The target is the helix-turn-helix domain of an XRE-family transcriptional regulator from Staphylococcaceae, a DNA-binding protein. The binder is an antibody Fv, with its heavy and light chains each numbered sequentially.

Target: MESFSNSKLKSNLSIILYHFRIEYNLTRKAMASILSISLNALTSIENGKSTPTLETLYKYALNFDTTISKIIERAENYE

Starting design: VH: QVQLQESGAEVMKPGASVKISCKATGYSFIDLSMEWMKQRPGGGLEYIGEIITILGVAYYNEKFKGKATFTADTSSNTAYMQLSSLTSEDSAVYYCARDASGGRYWGQGTTLTVSS VL: DIELTQSPATLSVTPGDSVSLSCRASQSVWRDLHWYQQKSHEPPRLLIKYISIRDSGIPSRFSGSGSGTDFTLSINSVETEDFGMYFCGQDYGENVTFGGGTKLEIK

Predicted starting complex, target first:
Amino acid sequence: MESFSNSKLKSNLSIILYHFRIEYNLTRKAMASILSISLNALTSIENGKSTPTLETLYKYALNFDTTISKIIERAENYE
Amino acid sequence: QVQLQESGAEVMKPGASVKISCKATGYSFIDLSMEWMKQRPGGGLEYIGEIITILGVAYYNEKFKGKATFTADTSSNTAYMQLSSLTSEDSAVYYCARDASGGRYWGQGTTLTVSS
Amino acid sequence: DIELTQSPATLSVTPGDSVSLSCRASQSVWRDLHWYQQKSHEPPRLLIKYISIRDSGIPSRFSGSGSGTDFTLSINSVETEDFGMYFCGQDYGENVTFGGGTKLEIK
């Protein structure tokens, strides 16, 4: 079993947030608009090229009735 | 489950405007966005843009800015596209479409014919 | 805009043949590449989403593969109902774009 790392957490976050958008049946443009971030920022988060900021995670939590801690927990436990 | 029902075929003169409707029915109670596509005879598909219906915010492909205008009525689950200053190049089948579970599902199409 | 180039433009086959349709993107579309079938006078129908995932109700003779910029739709043992147009489409970029299509026709 490989040890958990920062790059693993970044990769898991991207996967979790990508599936989160798909579960809500949202286009990338619609999600970016709801979160008030640029399309490029969302694309980079979802393809794993960038790590979402705490502010961005808060926007997910606020708009989708969840918490930053639940999002991070899912990313840490993702297999 | 979700069905997209578009308004009927239109025959218009050059210079006129037309408004095409797309009503979502079935399981979806909240359409968060609606996309619009154009297909000319024998031609490929072109993306016109989309409206994020819950916010009333529209994105337009630059090619169609000034040609297309999107609106939505969330109470009736209906999106609208108005095409202005019609020319023969606007003759096409127009589709509304929505993303569902990562795929795109299409209305039946509205045929627009612009002729003198 | 991300251009999608499909080849061949026309593919003439006999029912029972196996075929492959190509879609090449001008830049990476990551996983956001989808395949549609369109029969005469009908709207496009989703076949394959995210490169390789068949939509519900799509026969297993349809499969998709590829990555990044080069994608393939495969049809094993073409049936008479399969003749028509096939498009690839991407929604990774700012504008959704589609390939020019491949016409699958009876030889």
């Amino acid at each position: 079993m490989e040890s958990f790392s920062n790059s693993k957490l970044k990769s898991n976050l991207s996967i979790i947030l990508y599936h989160f958008r798909i579960e809500y049946n949202l286009t990338r443009k619609a999600m970016a608009s709801i979160l008030s971030i640029s399309l490029n920022a969302l694309t980079s988060i979802e393809n794993g090229k960038s790590t979402p900021t705490l502010e961005t995670l808060y926007k997910y939590a606020l708009n989708f009735d969840t918490t930053i801690s639940k999002i991070i927990e899912r990313a840490e436990n993702y297999e | 489950q979700v069905q997209l029902q578009e308004s009927g075929a239109e025959v218009m003169k050059p210079g006129a405007s037309v408004k095409i409707s797309c009503k979502a029915t079935g399981y979806s109670f909240i359409d968060l966005s609606m996309e619009w596509m154009k297909q000319r005879p024998g031609g490929g598909l072109e993306y016109i843009g989309e409206i994020i219906t819950i916010l009333g915010v529209a994105y337009y492909n630059e090619k169609f800015k000034g040609k297309a205008t999107f609106t939505a009525d969330t109470s009736s689950n209906t999106a609208y596209m108005q095409l202005s200053s019609l020319t023969s190049e606007d003759s096409a089948v127009y589709y509304c479409a929505r993303d569902a579970s990562g795929g795109r599902y299409w209305g039946q199409g509205t045929t627009l014919t612009v002729s003198s | 805009d991300i251009e999608l180039t499909q080849s061949p433009a026309t593919l003439s086959v006999t029912p029972g043949d196996s075929v492959s349709l190509s879609c090449r993107a001008s830049q990476s579309v990551w996983r956001d590449l989808h395949w549609y079938q369109q029969k005469s006078h009908e709207p496009p129908r989703l076949l394959i989403k995210y490169i390789s995932i068949r939509d519900s109700g799509i026969p297993s003779r349809f499969s998709g593969s590829g990555s990044g910029t080069d994608f393939t739709l495969s049809i094993n043992s073409v049936e008479t109902e399969d003749f028509g147009m096939y498009f690839c489409g991407q929604d990774y970029g700012e504008n959704v774009t589609f390939g020019g299509g491949t016409k699958l026709e009876i030889k």

The site spans the target's Tyr18 to Lys49. Its helices present nonpolar surfaces such as Ile22 and Ile34 alongside the basic Arg28 and Lys29, and a loop supplies Asn25, Leu26 and Thr27. All structures and outcomes here come from computation, not experiment. Each variant is built on, and compared with, the best design so far, called the template.

## Variant 1: heavy Leu32Ser

Heavy Leu32, in CDR-H1, rests against target Leu26. With serine here, the variant is predicted to bind worse. Ser32 only grazes target Asn25, and is probably too short and polar to replace a contact between two leucines.

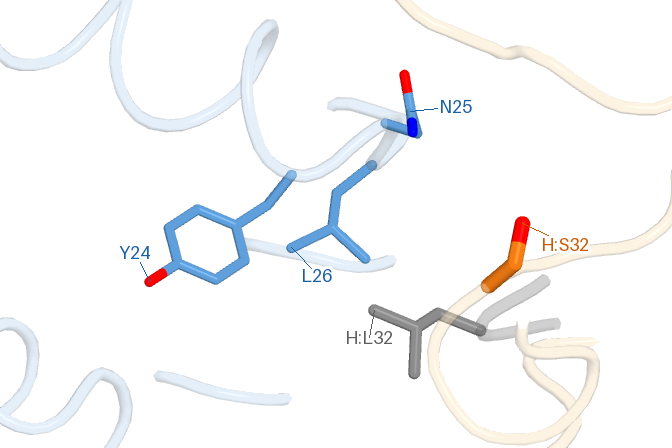
Heavy Leu32Ser near target Tyr24, Asn25 and Leu26, with the old side chain gray, the new one orange and target residues blue. The close-ups each come from a single predicted structure, whose polar contacts are dashed; the text counts only contacts that most of the models share.

## Variant 2: light Tyr50Met

Light Tyr50, in CDR-L2, lies against target Tyr18 and Ile22. Predicted affinity is higher with methionine, and this variant becomes the template. Met50 keeps both partners, while heavy Asp99 gains contact with target Asn25. A flexible nonpolar chain may fit this patch more comfortably than a rigid ring.

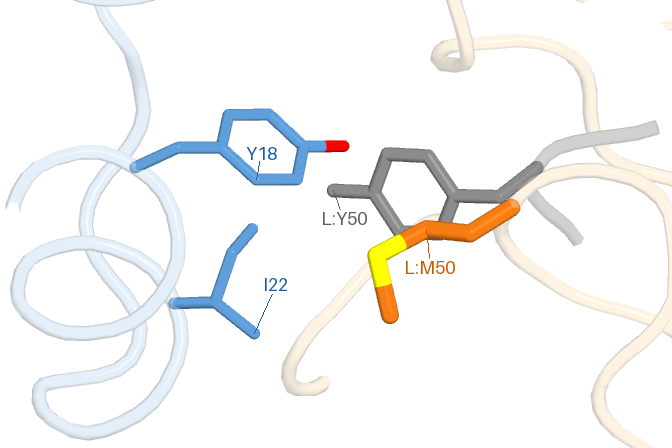
Light Tyr50Met beside target Tyr18 and Ile22.

## Variant 3: heavy Glu50Asp

Heavy Glu50, in CDR-H2, hydrogen-bonds to target Thr27 and lies against both it and target Lys29. Shortening it to aspartate is expected to hurt greatly. No reliable pose emerges, so the new contacts are unknown. Since the charge is unchanged, the likely problem is reach: aspartate is one methylene shorter.

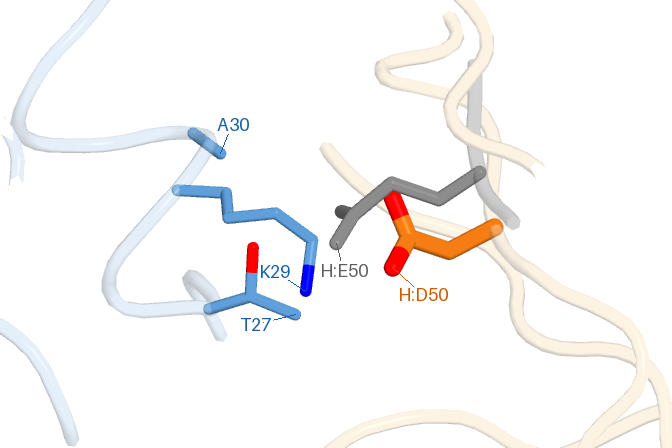
Heavy Glu50Asp with target Thr27, Lys29 and Ala30.

## Variant 4: light Asp91Gln

Light Asp91, in CDR-L3, makes only marginal contact with target Arg28 in the template. The glutamine variant is predicted to bind far worse. Gln91 forms a backbone hydrogen bond with that arginine, but light Met50 and heavy Ser101 lose contacts with target Ile22, and heavy Asp99 leaves target Asn25. The longer, neutral side chain may unsettle neighbouring loops, and it removes a negative charge near the arginine.

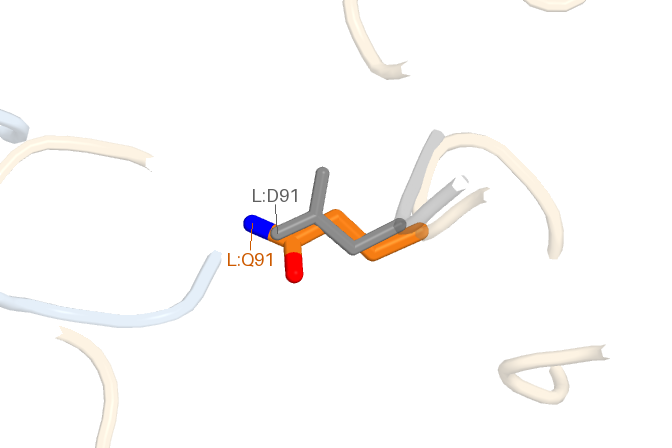
Light Asp91Gln, with no target residue near enough to be drawn.

## Variant 5: heavy Tyr59Arg and light Glu94Gly

Heavy Tyr59, in CDR-H2, leans on target Lys29. Light Glu94, in CDR-L3, makes a backbone hydrogen bond with the same lysine and touches target Leu39. Together, the edits give much lower predicted affinity, and the complex cannot be modelled with confidence. Adding a positive charge and removing a negative one beside a lysine could both be unfavorable, but their effects cannot be separated.

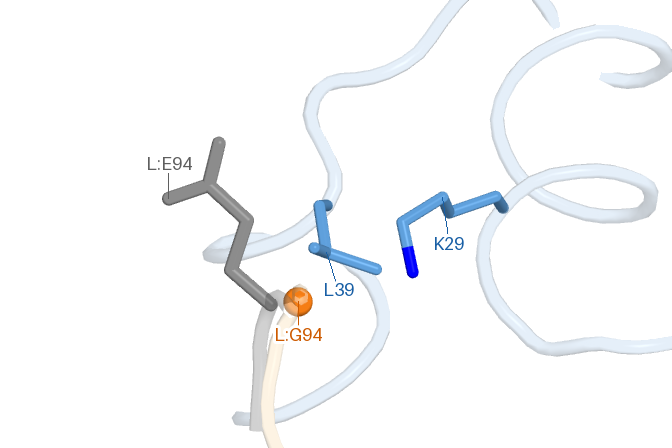
Light Glu94Gly with target Lys29 and Leu39, the variant laid onto the template's pose.

## Variant 6: heavy Asp31Phe and light Trp30Tyr

Heavy Asp31, in CDR-H1, has no consistent contact with the target, while light Trp30, in CDR-L1, sits against target Asn47. The pair of edits is expected to help, and both enter the template. Phe31 also lacks a consistent partner, and Tyr30 keeps the Asn47 contact. The contacts do not explain the gain, and neither edit can be credited alone.

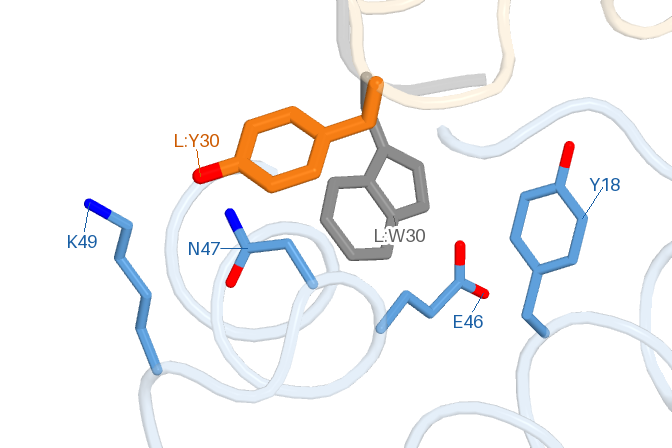
Light Trp30Tyr among target Tyr18, Glu46, Asn47 and Lys49.

## Variant 7: light Tyr92Gln

Light Tyr92, in CDR-L3, touches target Thr43 and hydrogen-bonds to target Asn47. The variant with glutamine is predicted to bind better and becomes the template. Gln92 gives up the threonine contact but keeps the hydrogen bond. This polar spot seems to need no ring, and a flexible amide may meet the asparagine more easily.

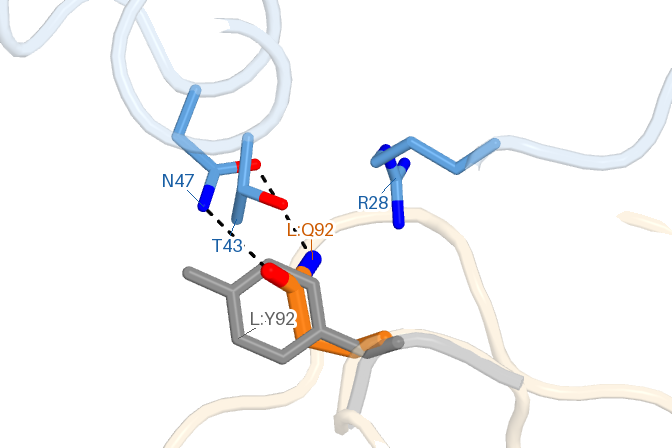
Light Tyr92Gln with target Arg28, Thr43 and Asn47.

## Variant 8: heavy Gly102Ser

Heavy Gly102, in CDR-H3, just brushes target Ile22. Predicted affinity is far lower with serine. Ser102 gains a hydrogen bond to target Tyr18, but heavy Ser101 loses hydrogen bonds to target Ile22 and Asn25, and heavy Asp99 loses its Asn25 contact. Glycine may permit a loop shape that a residue with a side chain cannot easily adopt.

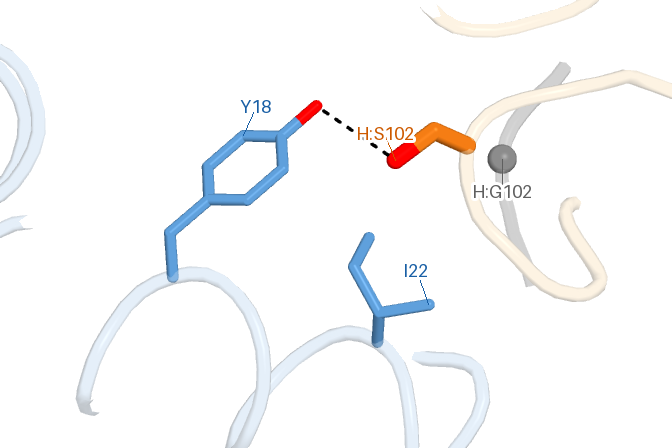
Heavy Gly102Ser beside target Tyr18 and Ile22.

## Variant 9: heavy Ser101Asn

Heavy Ser101, in CDR-H3, touches target Ile22 and hydrogen-bonds to its backbone and to target Asn25. Asparagine leaves predicted affinity about the same, so the template stands. Asn101 preserves these bonds and adds one to the backbone of target Glu23, but no longer packs against Ile22. The gain and loss may cancel.

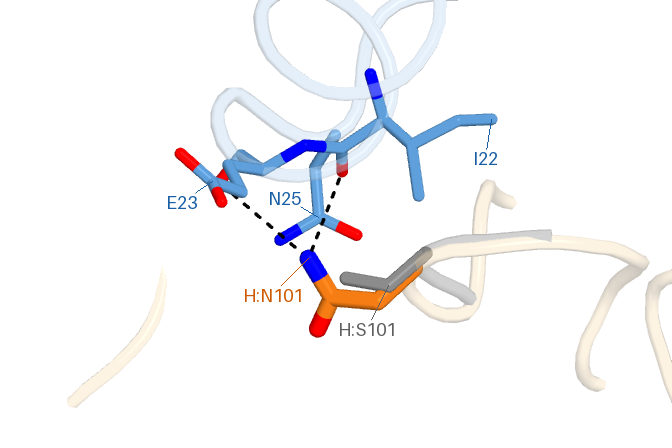
Heavy Ser101Asn with target Ile22, Glu23 and Asn25.

## Variant 10: light Asp32Asn

Light Asp32, in CDR-L1, forms a salt bridge with target Arg28 and a hydrogen bond with target Tyr18. Its replacement by asparagine is expected to hurt severely. Asn32 makes neither interaction and only skims target Asn47, while light Met50 loses target Ile22. Because the two side chains are almost the same size, the result points to the negative charge.

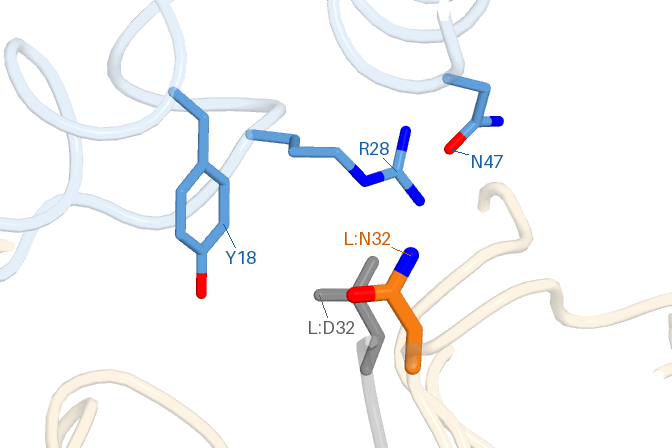
Light Asp32Asn with target Tyr18, Arg28 and Asn47.

## Variant 11: light Arg31Leu

Light Arg31, in CDR-L1, lies against target Tyr18. With leucine, the variant is predicted to bind about equally well, and the edit is not kept. Leu31 touches the same ring, which suggests that the contact needs hydrocarbon surface more than charge.

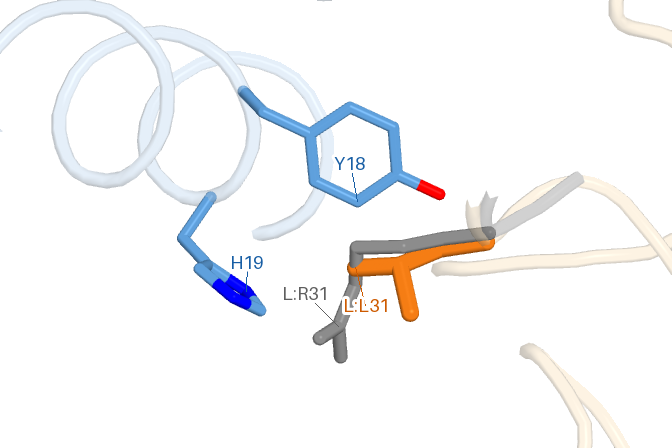
Light Arg31Leu near target Tyr18 and His19.

## Variant 12: heavy Ala100Gln

Heavy Ala100, in CDR-H3, is at the edge of contact with target Asn25. Glutamine is expected to make little difference, and the template is unchanged. Gln100 settles against Asn25, heavy Asp99 moves from there to target Thr27, and light Tyr30 reaches target Lys49. Heavy Ser101, however, loses two hydrogen bonds, so the variant appears to trade one set of contacts for another.

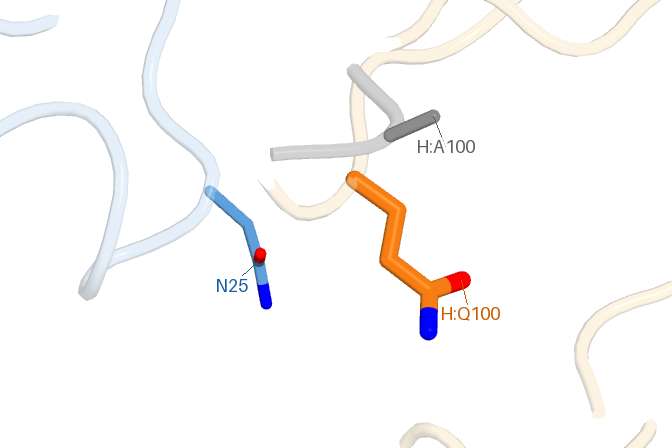
Heavy Ala100Gln beside target Asn25.

## Variant 13: light Gly93Arg

Light Gly93, in CDR-L3, scarcely meets target Lys29. Predicted affinity holds roughly steady with arginine, which is not carried forward. Arg93 only brushes target Lys29 and Thr43, and light Asp91 loses a backbone hydrogen bond with target Arg28. The position seems to have room for a long side chain but little for it to engage.

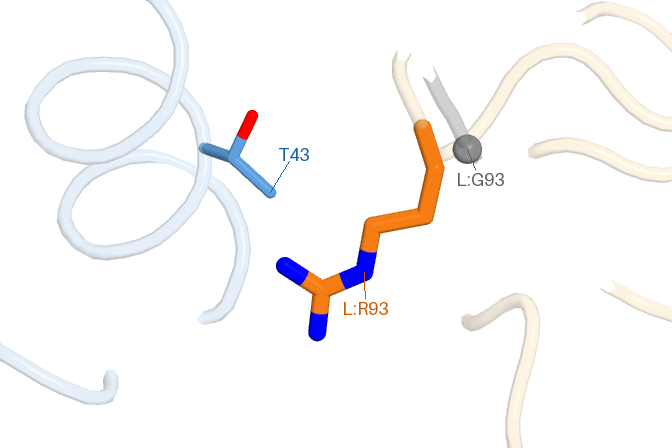
Light Gly93Arg near target Thr43.

## Variant 14: light Asp32Ser

The template's light Asp32 bridges target Arg28 and Tyr18. The serine variant is predicted to bind worse. The pose shifts, Ser32 hydrogen-bonds to target Arg28 and Asn47, and heavy Ser101 loses its hydrogen bonds as other contacts form. These replacements may explain why serine costs less than asparagine, but neither neutral residue supplies the salt bridge.

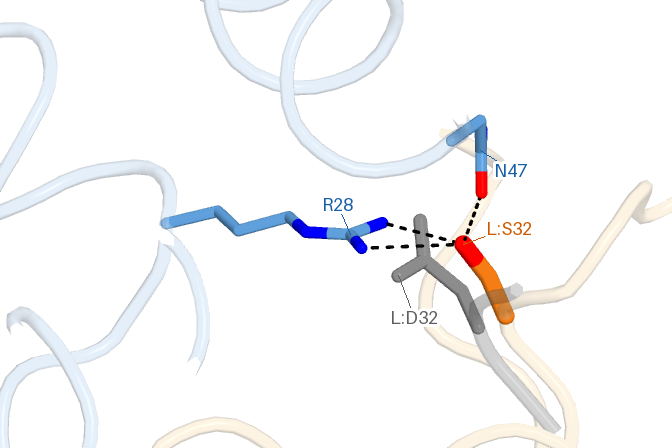
Light Asp32Ser with target Arg28 and Asn47, the old binder laid onto the new pose.

## Variant 15: heavy Gly102Asp

This edit places an acid at heavy Gly102, which lightly touches target Ile22. Predicted affinity is much lower. Asp102 finds no lasting partner, heavy Ser101 loses hydrogen bonds to target Ile22 and Asn25, and light Glu94 leaves target Leu39. As with serine, the side chain probably disturbs CDR-H3.

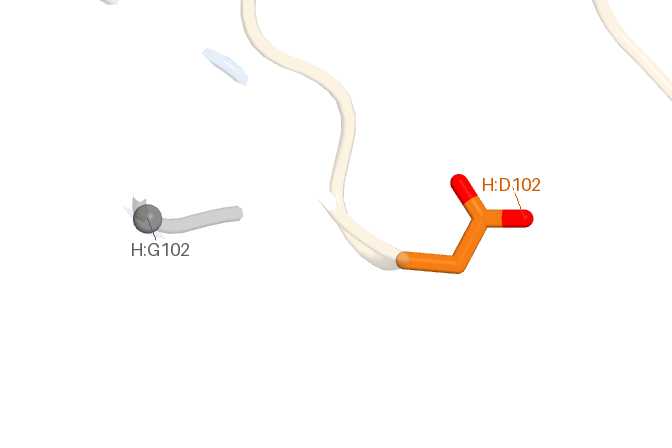
Heavy Gly102Asp, the old binder laid onto the new pose, with no target residue within drawing range.

## Variant 16: heavy Gly102Leu

Here heavy Gly102, with its faint contact to target Ile22, becomes leucine. The edit is expected to hurt. Leu102 has no stable target contact, and heavy Ser101 again loses its hydrogen bonds. New contacts, including a hydrogen bond from light Arg31 to target Ser14, may soften the loss. Leucine is the largest of the three replacements yet costs least, so loop conformation is a likelier explanation than crowding alone.

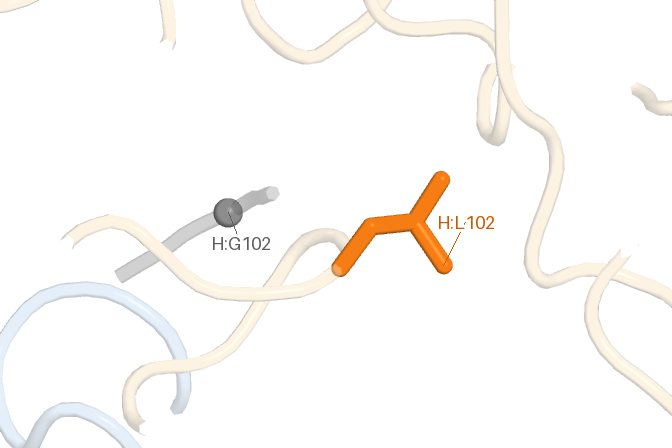
Heavy Gly102Leu, the old binder laid onto the new pose, with no target residue close enough to show.

## The final design

The best design is variant 7, carrying heavy Asp31Phe and light Trp30Tyr, Tyr50Met and Tyr92Gln. It is predicted to bind far better than the starting design, and its interface is modelled with confidence.

Final design: VH: QVQLQESGAEVMKPGASVKISCKATGYSFIFLSMEWMKQRPGGGLEYIGEIITILGVAYYNEKFKGKATFTADTSSNTAYMQLSSLTSEDSAVYYCARDASGGRYWGQGTTLTVSS VL: DIELTQSPATLSVTPGDSVSLSCRASQSVYRDLHWYQQKSHEPPRLLIKMISIRDSGIPSRFSGSGSGTDFTLSINSVETEDFGMYFCGQDQGENVTFGGGTKLEIK

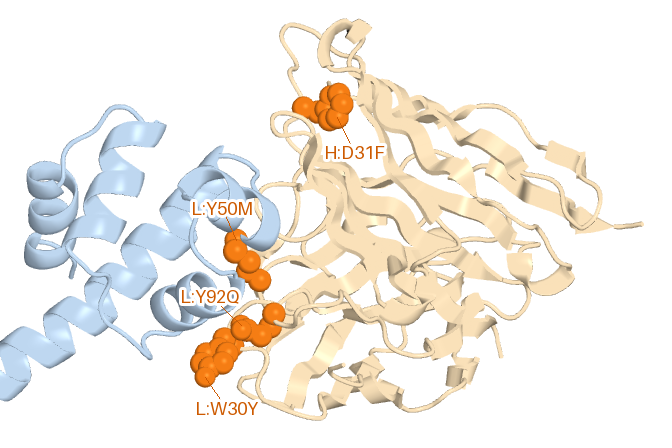
The whole final complex, with the target pale blue, the binder pale orange and side chains that differ from the start as orange spheres.

## What this target wants

The predictions favor acidic side chains facing the target's basic pair: light Asp32 for Arg28, and the full length of heavy Glu50 for Thr27 and Lys29. They also favor keeping light Asp91. Nonpolar surfaces are best met in kind, with heavy Leu32 on target Leu26 and light Met50 on target Tyr18 and Ile22, while target Asn47 suits the amide of light Gln92.

In CDR-H3, they favor glycine at heavy 102 and a small hydrogen-bonding residue, serine or asparagine, at heavy 101. Heavy 100 and light 31 and 93 tolerate the replacements tried, without predicted gain. The changes to avoid are neutralizing light Asp32 or Asp91, shortening heavy Glu50, putting serine at heavy 32, adding a side chain at heavy 102, and combining heavy Tyr59Arg with light Glu94Gly beside target Lys29.